# Fitting a minibinder to gluconokinase

We start with a 64-residue, three-helix minibinder that lays its third helix, and the loop before it, against gluconokinase from Gluconobacter oxydans.

Target: MTEHETQMGLKPRFLVVMGVSGTGKTTVATGLATRLGWHFQEGDALHPPANVEKMSTGQPLTDADRAPWLALCHDWLREQVKAGHGAVLTCSALKRSYREQLRGDDLPIEFVHIDTSTGELADRLQRREGHFMPASLLPSQLATLEVPGDDEPVIRVSGEKHPDVVLEELIRHFQAED

Starting design: SARERKEKAAKGFEKLLDEALAQGKISQKAYDEFIRDLEDIFNDEDFFYALSLLMRKFQEALAQ

Predicted complex (target, then binder):
């Protein structure tokens, strides 16, 4: 099967941009999609109506609630792999079990982990300008995060850098591999 | 739409905050902080996850 090349002559890839909030996942993901001609999906937008209803009654989501949402994200990724155009999904994907469900058995998914130190991220969030996660919620996210292991298909980038720098590093990384 | 889904969930939580304030279960200061945090997370890339965390923080505040 001939692989589809996108803008800049790169092979299509199917990525999940993951990590705690405030690391610039959406900026990196939309930047990749725009620069490389890949499809973009915000994973948060795929929550089923049942999850929205549960939260509208003031109840936080559990892992059981997230399972059908992760299945919808997986289905989207599977459709993109079949189409072969390249794709980027945003999803915090903080637990290994979530990442396993996103991949399923055979999907050629790679995770881009925007990794950061607790101190650096907290400092950025405290200087927020309307769109940053409240710094008081950061410890819970870091406590939930199961850092991807070396046995997972992960590309690690530093969340200590601005998202535009992360984006350029990722593009250079893909260029070197092709 | 994704925005309508976020708005529905946010409204649900805001209603609980209004009720807690009216019942004296949280102070006006705490209410204002929760509302500000809710507005801040609305455009967050992890809105539903962040909202779940904020709801848990609220539940802990009520349990005090």
């Amino acid at each position: 099967m001939t692989e589809h090349e996108t803008q800049m002559g790169l092979k299509p890839r199917f990525l999940v941009v993951m990590g705690v909030s405030g690391t610039g996942k959406t900026t990196v993901a939309t930047g990749l999609a725009t620069r490389l001609g890949w499809h973009f999906q915000e994973g948060d937008a795929l929550h089923p109506p049942a999850n929205v209803e549960k939260m509208s009654t003031g109840q936080p989501l559990t892992d059981a609630d997230r399972a059908p949402w992760l299945a919808l994200c997986h289905d989207w990724l599977r459709e993109q792999v079949k189409a072969g155009h390249g794709a980027v999904l945003t999803c915090s994907a903080l637990k290994r079990s979530y990442r396993e469900q996103l991949r399923g058995d055979d999907l050629p998914i790679e995770f881009v982990h925007i990794d950061t130190s607790t101190g650096e991220l907290a400092d950025r969030l405290q200087r927020r300008e309307g769109h940053f996660m409240p710094a008081s919620l950061l410890p819970s996210q870091l406590a939930t995060l199961e850092v991807p292991g070396d046995d997972e298909p992960v590309i690690r980038v530093s969340g200590e850098k601005h998202p535009d720098v992360v984006l350029e590093e990722l593009i250079r990384h893909f260029q070197a591999e092709d | 739409s994704a925005r309508e889904r976020k708005e529905k969930a946010a409204k649900g939580f805001e209603k609980l905050l209004d009720e807690a304030l009216a019942q004296g279960k949280i102070s006006q200061k705490a209410y204002d902080e929760f509302i500000r945090d809710l507005e801040d997370i609305f455009n967050d890339e992890d809105f539903f996850y962040a909202l779940s965390l904020l709801m848990r923080k609220f539940q802990e505040a009520l349990a005090q």

In the binder's loop, Glu45 and Asp46 form salt bridges with target Lys25. Along helix 3, binder Phe48, Leu51 and Met55 gather around the target's own Met55, while the other helices add flanking contacts. All structures and binding effects here are computed predictions, not measurements.

Each variant is built on, and compared with, the best design so far, which we call the template.

## 1. M55H

The swap M55H gives a far poorer predicted binder. Binder Met55 rests against target Met55 and the Gly58–Pro60 loop. Histidine keeps the loop contacts and hydrogen-bonds to the backbone of target Gly58, but loses the target methionine. Binder Ser52 also lets go of target Pro60 and Leu61. This spot seems to prefer a nonpolar side chain.

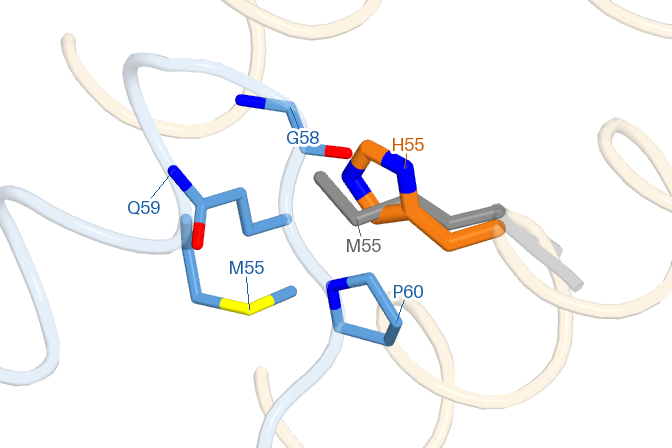
M55H, with the old side chain gray, the new one orange, and target Met55, Gly58, Gln59 and Pro60 blue. Throughout, dashed lines are the polar contacts of just the one model drawn; some don't hold up in repeat predictions, and the text doesn't count them.

## 2. G12Q, E45N, D46H

Together, G12Q, E45N and D46H make a much poorer predicted binder. Binder Gly12, in helix 1, only grazes target Ser56, whereas both loop acids pair with target Lys25. Losing those charges is a plausible cause, but the variant has no reliably modelled placement, so we cannot interpret its contacts.

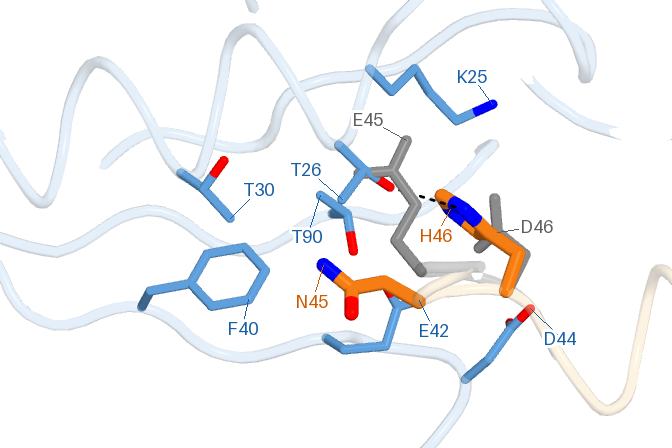
E45N and D46H, with the old binder overlaid on the new pose, near target Lys25, Thr26 and Glu42.

## 3. A2N, Y49E, A50L

With A2N, Y49E and A50L, we get a far better predicted binder, and our new template. Binder Tyr49 touches target Leu94, Gln141 and Thr144; glutamate instead forms a salt bridge with target Arg66 and a hydrogen bond with His47. Binder Leu50 keeps alanine's contact with target Met133 and also reaches Ser21 and Leu137. Binder residue 2 touches target Ala45 either way. Charge pairing and fuller packing may both contribute.

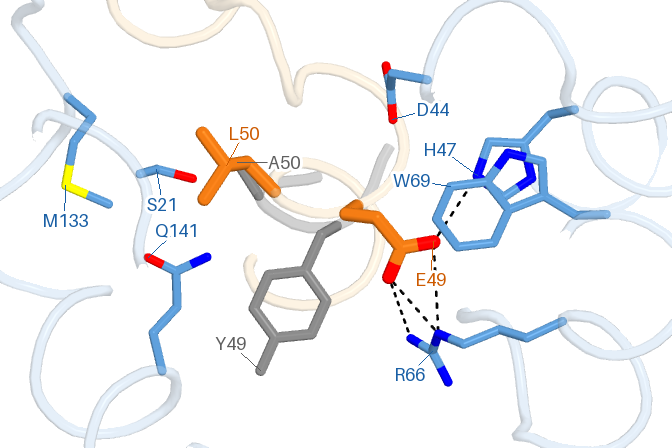
Y49E and A50L among target Ser21, His47, Arg66, Trp69 and Met133.

## 4. D40F, S52V, M55N

The variant carrying D40F, S52V and M55N is a far poorer predicted binder. Binder Phe40, in helix 2, loses aspartate's salt bridge to target Arg128, and binder Val52 lacks the hydroxyl that bonds to the backbone of target Leu61. Of methionine's partners, binder Asn55 keeps only target Pro60. That fits a nonpolar preference there, though any of these losses could matter.

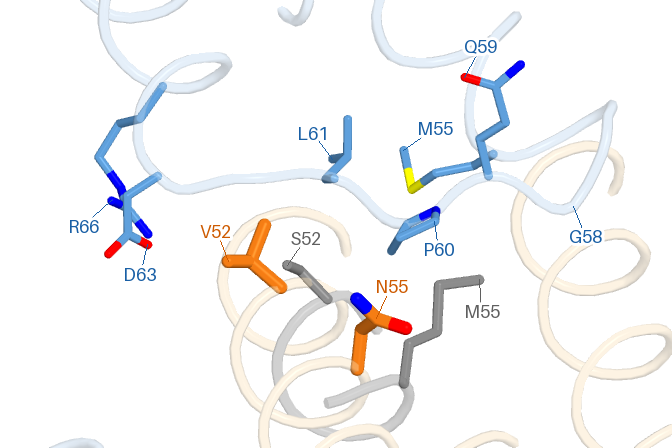
M55N and S52V beside target Met55, Pro60 and Leu61.

## 5. E45D, L50A, Q59R

Next, E45D, L50A and Q59R yield a poorer predicted binder. Binder Asp45 preserves glutamate's bonds to target Lys25 and Thr26, and binder Arg59 adds a hydrogen bond to the backbone of target Gly58. Binder Ala50, however, no longer reaches target Ser21 or Leu137, making lost packing the most visible suspect.

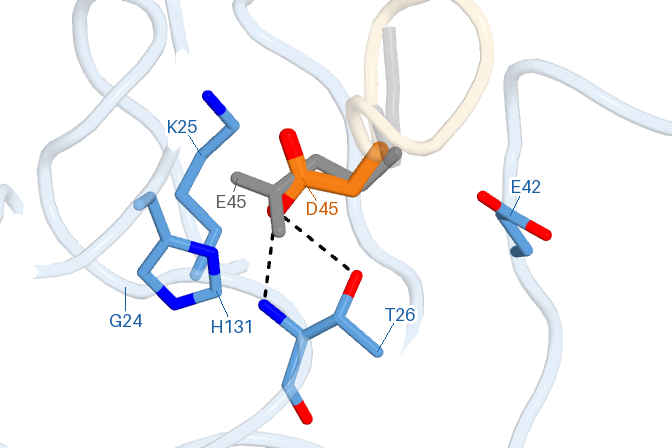
E45D next to target Gly24, Lys25 and Thr26.

## 6. D37H, L53H, K57T

Combining D37H, L53H and K57T produces a poorer predicted binder. Binder His37 keeps aspartate's partners, and binder His53 adds a hydrogen bond to target Ser140. Binder Thr57 drops lysine's bond to target Ser136. Elsewhere, binder Asp40 parts from target Arg128, and binder Phe48 from target Met55, so the cost may be partly indirect.

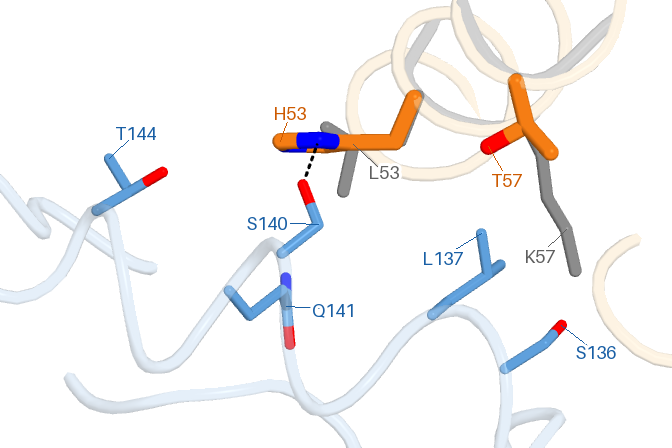
L53H and K57T facing target Ser136, Leu137 and Ser140.

## 7. E49Y, S52P, L53E

After E49Y, S52P and L53E, we have a comparable predicted binder, and the template stays. Binder Tyr49 gives up the salt bridge to target Arg66, but binder Glu53, a helical turn away, takes it over. Binder Pro52 trades serine's hydrogen bond for packing against target Met55 and Pro60. Gains and losses may cancel, with either position able to supply the acid.

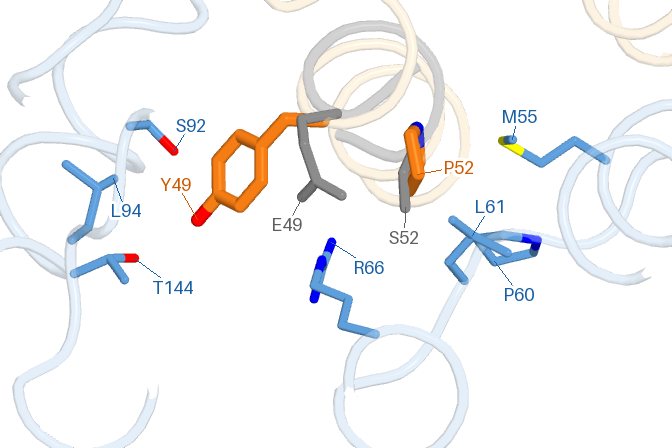
E49Y and S52P with target Pro60, Leu61, Arg66 and Leu94.

## 8. L16V, R56E, K57L

The swaps L16V, R56E and K57L make a better predicted binder, which becomes the template. Binder Leu57 exchanges a hydrogen bond to target Ser136 for nonpolar contact with Leu137, which threonine scarcely reaches. Binder Glu56 stays on target Pro60 but loses arginine's bond to Leu61, and binder Val16 eases away from target Gly58. The new packing may help, as may less positive charge near target Arg66.

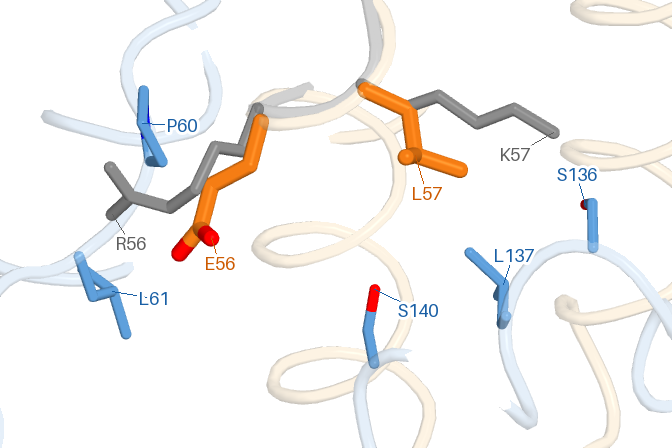
R56E and K57L alongside target Pro60, Leu61, Ser136 and Leu137.

## 9. E56G

On its own, E56G leaves an about equally good predicted binder, so we keep glutamate. Glycine only brushes target Pro60, and binder Gln59 loses its contact there too. The side chain at binder position 56 apparently adds little, suggesting that the previous gain does not depend on its negative charge.

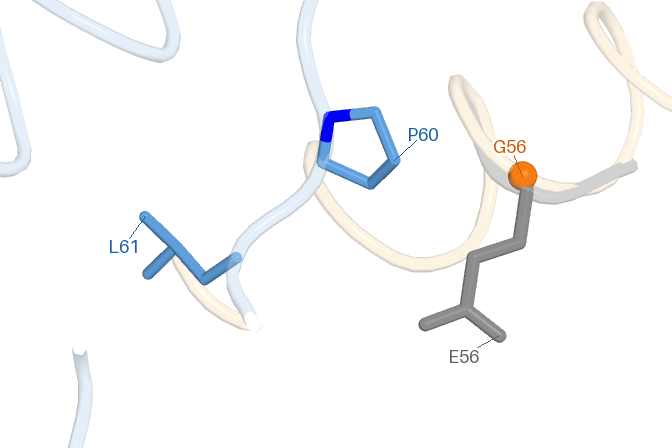
E56G near target Pro60 and Leu61.

## 10. N2D, D37Y, E45Y

Now take N2D, D37Y and E45Y, which give a poorer predicted binder. Binder Asp2 slips away from target Ala45, while binder Tyr37 spreads across target Met133 to Leu137. Binder Tyr45 touches target Thr26 and Glu42 but forfeits the Lys25 salt bridge and the Thr26 hydrogen bonds. Extra aromatic packing seems not to repay the loss of that polar network.

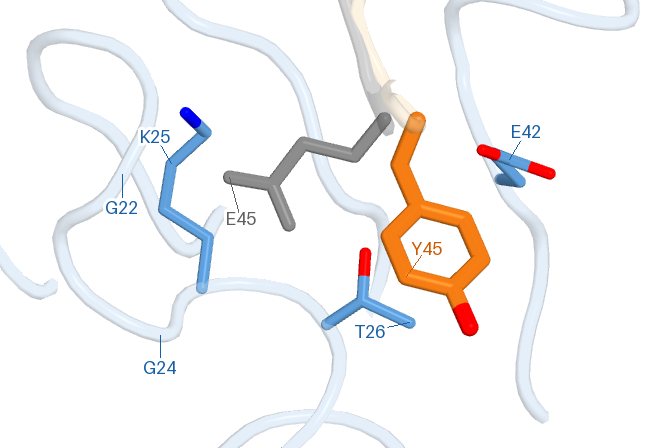
E45Y among target Lys25, Thr26 and Glu42.

## 11. K8N

The single swap K8N gives neither a better nor a poorer predicted binder, and is not carried forward. Binder Lys8, in helix 1, forms a salt bridge with target Glu53 and leans on Ser56; asparagine retains just a glancing touch of the serine. Evidently, not every salt bridge carries much weight.

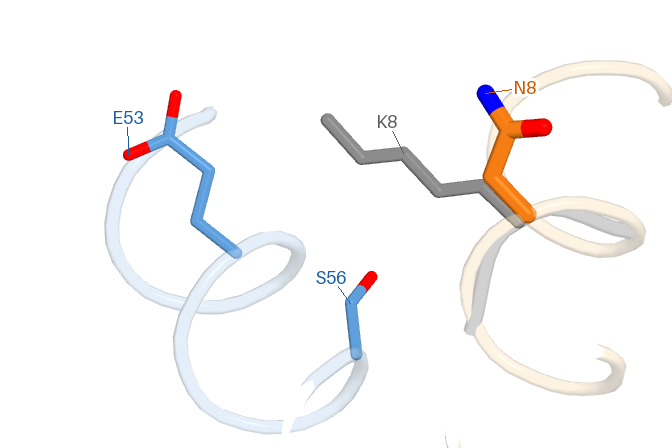
K8N opposite target Glu53 and Ser56.

## 12. R5V, G12Q, V16S

Changing helix 1 with R5V, G12Q and V16S results in a far poorer predicted binder. Binder Arg5 hydrogen-bonds to the backbone of target Ala45 and His47; valine cannot, and keeps only the contact with target Val52. Binder Gln12 settles against target Ser56, while binder Ser16 has no lasting partner. The lost arginine bonds are a likely cause, though G12Q also appears in variant 2 and could share the blame.

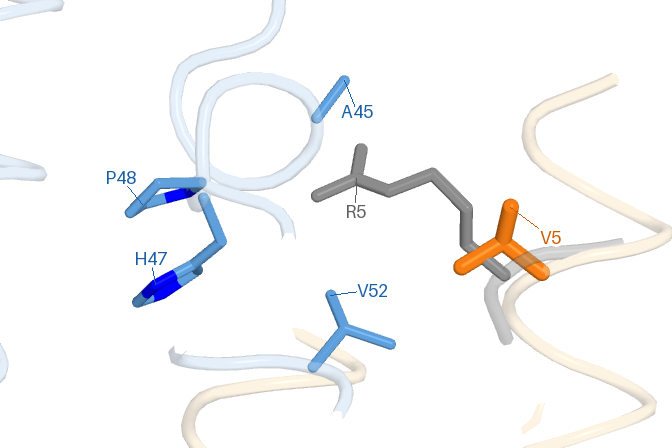
R5V beside target Ala45, His47 and Val52.

## 13. M55I

M55I alone makes a better predicted binder, and we adopt it as the template. Isoleucine touches the same target residues as methionine: Met55, Gly58, Gln59 and Pro60. Nearby, binder Val16 now nestles against target Thr57 and Gly58, and binder Gln59 bonds to that glycine's backbone. A stiffer side chain that remains nonpolar may seat this region more snugly.

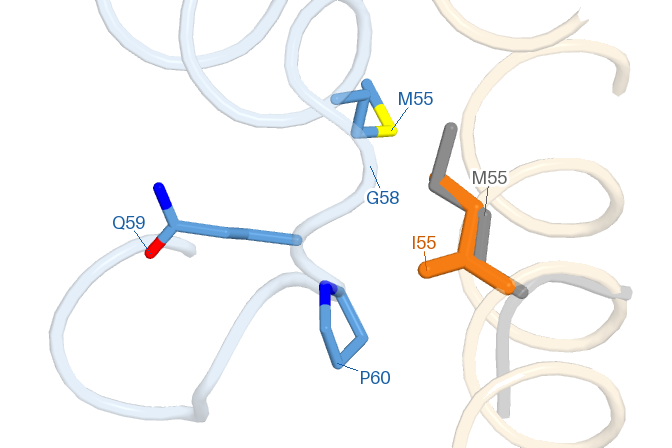
M55I against target Met55, Gly58, Gln59 and Pro60.

## 14. E49Y, L53Y, E56R

From E49Y, L53Y and E56R comes a poorer predicted binder. Binder Tyr49 lies against target Trp69, Ser92 and Leu94, and binder Tyr53 adds a hydrogen bond to target Thr144. Unlike in variant 7, however, nothing replaces the salt bridge to target Arg66, and binder Arg56 brings a positive charge close to it. The comparison argues for an acid facing this target arginine.

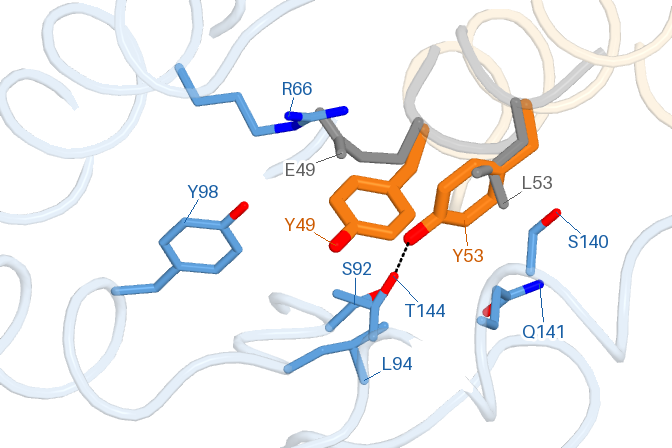
E49Y and L53Y near target Arg66, Leu94, Gln141 and Thr144.

## 15. A9V, E45N, D46R

Introducing A9V, E45N and D46R leaves us with a poorer predicted binder. Binder Val9 fits more closely than alanine against target Val52, Met55 and Ser56. Binder Asn45 hydrogen-bonds to target Thr26 and Glu42, and binder Arg46 to target Ser21, Ser92 and Gln141. Yet target Lys25 loses its acidic partners and faces an arginine, so charge probably matters more here than added hydrogen bonds.

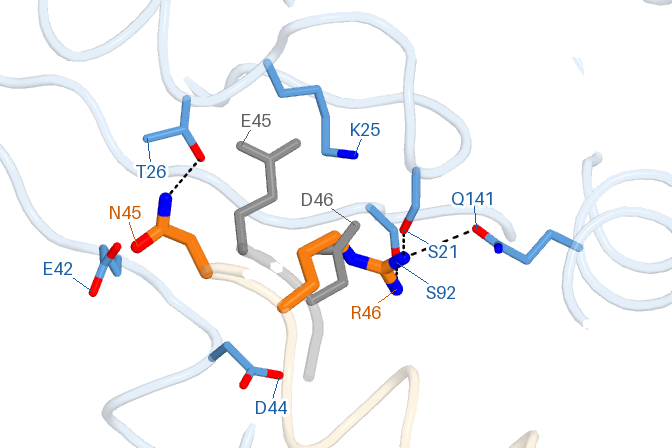
E45N and D46R among target Ser21, Lys25, Thr26 and Glu42.

## What this target wants

The best design overall is variant 13, a far better predicted binder than the start. It carries A2N, L16V, Y49E, A50L, M55I, R56E and K57L.

Final design: SNRERKEKAAKGFEKVLDEALAQGKISQKAYDEFIRDLEDIFNDEDFFELLSLLIELFQEALAQ

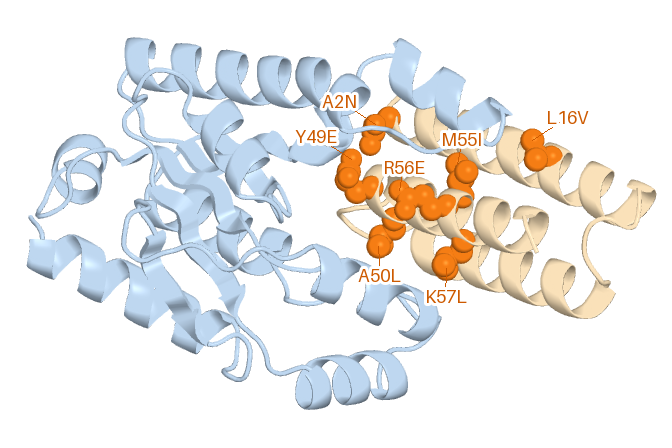
The final complex, with the target pale blue, the binder pale orange, and side chains that differ from the start as orange spheres.

The predictions favor acids at binder positions 45 and 46, facing target Lys25, and another facing target Arg66, from binder position 49 or perhaps 53. They also favor nonpolar packing: binder Ile55, alongside the unvaried Phe48 and Leu51, around target Met55, and binder Leu50 against target Met133 and Leu137. Binder Arg5, with its bonds to the target backbone, looks worth keeping, while binder positions 8 and 56 tolerate smaller side chains.

The changes to avoid appear to be polar residues at binder position 55, removal of the loop acids at 45 and 46, and positive charges beside target Lys25 or Arg66. Because most swaps come in groups, the firmest predicted preference is the one tested alone: isoleucine over methionine, and methionine well over histidine, at binder position 55.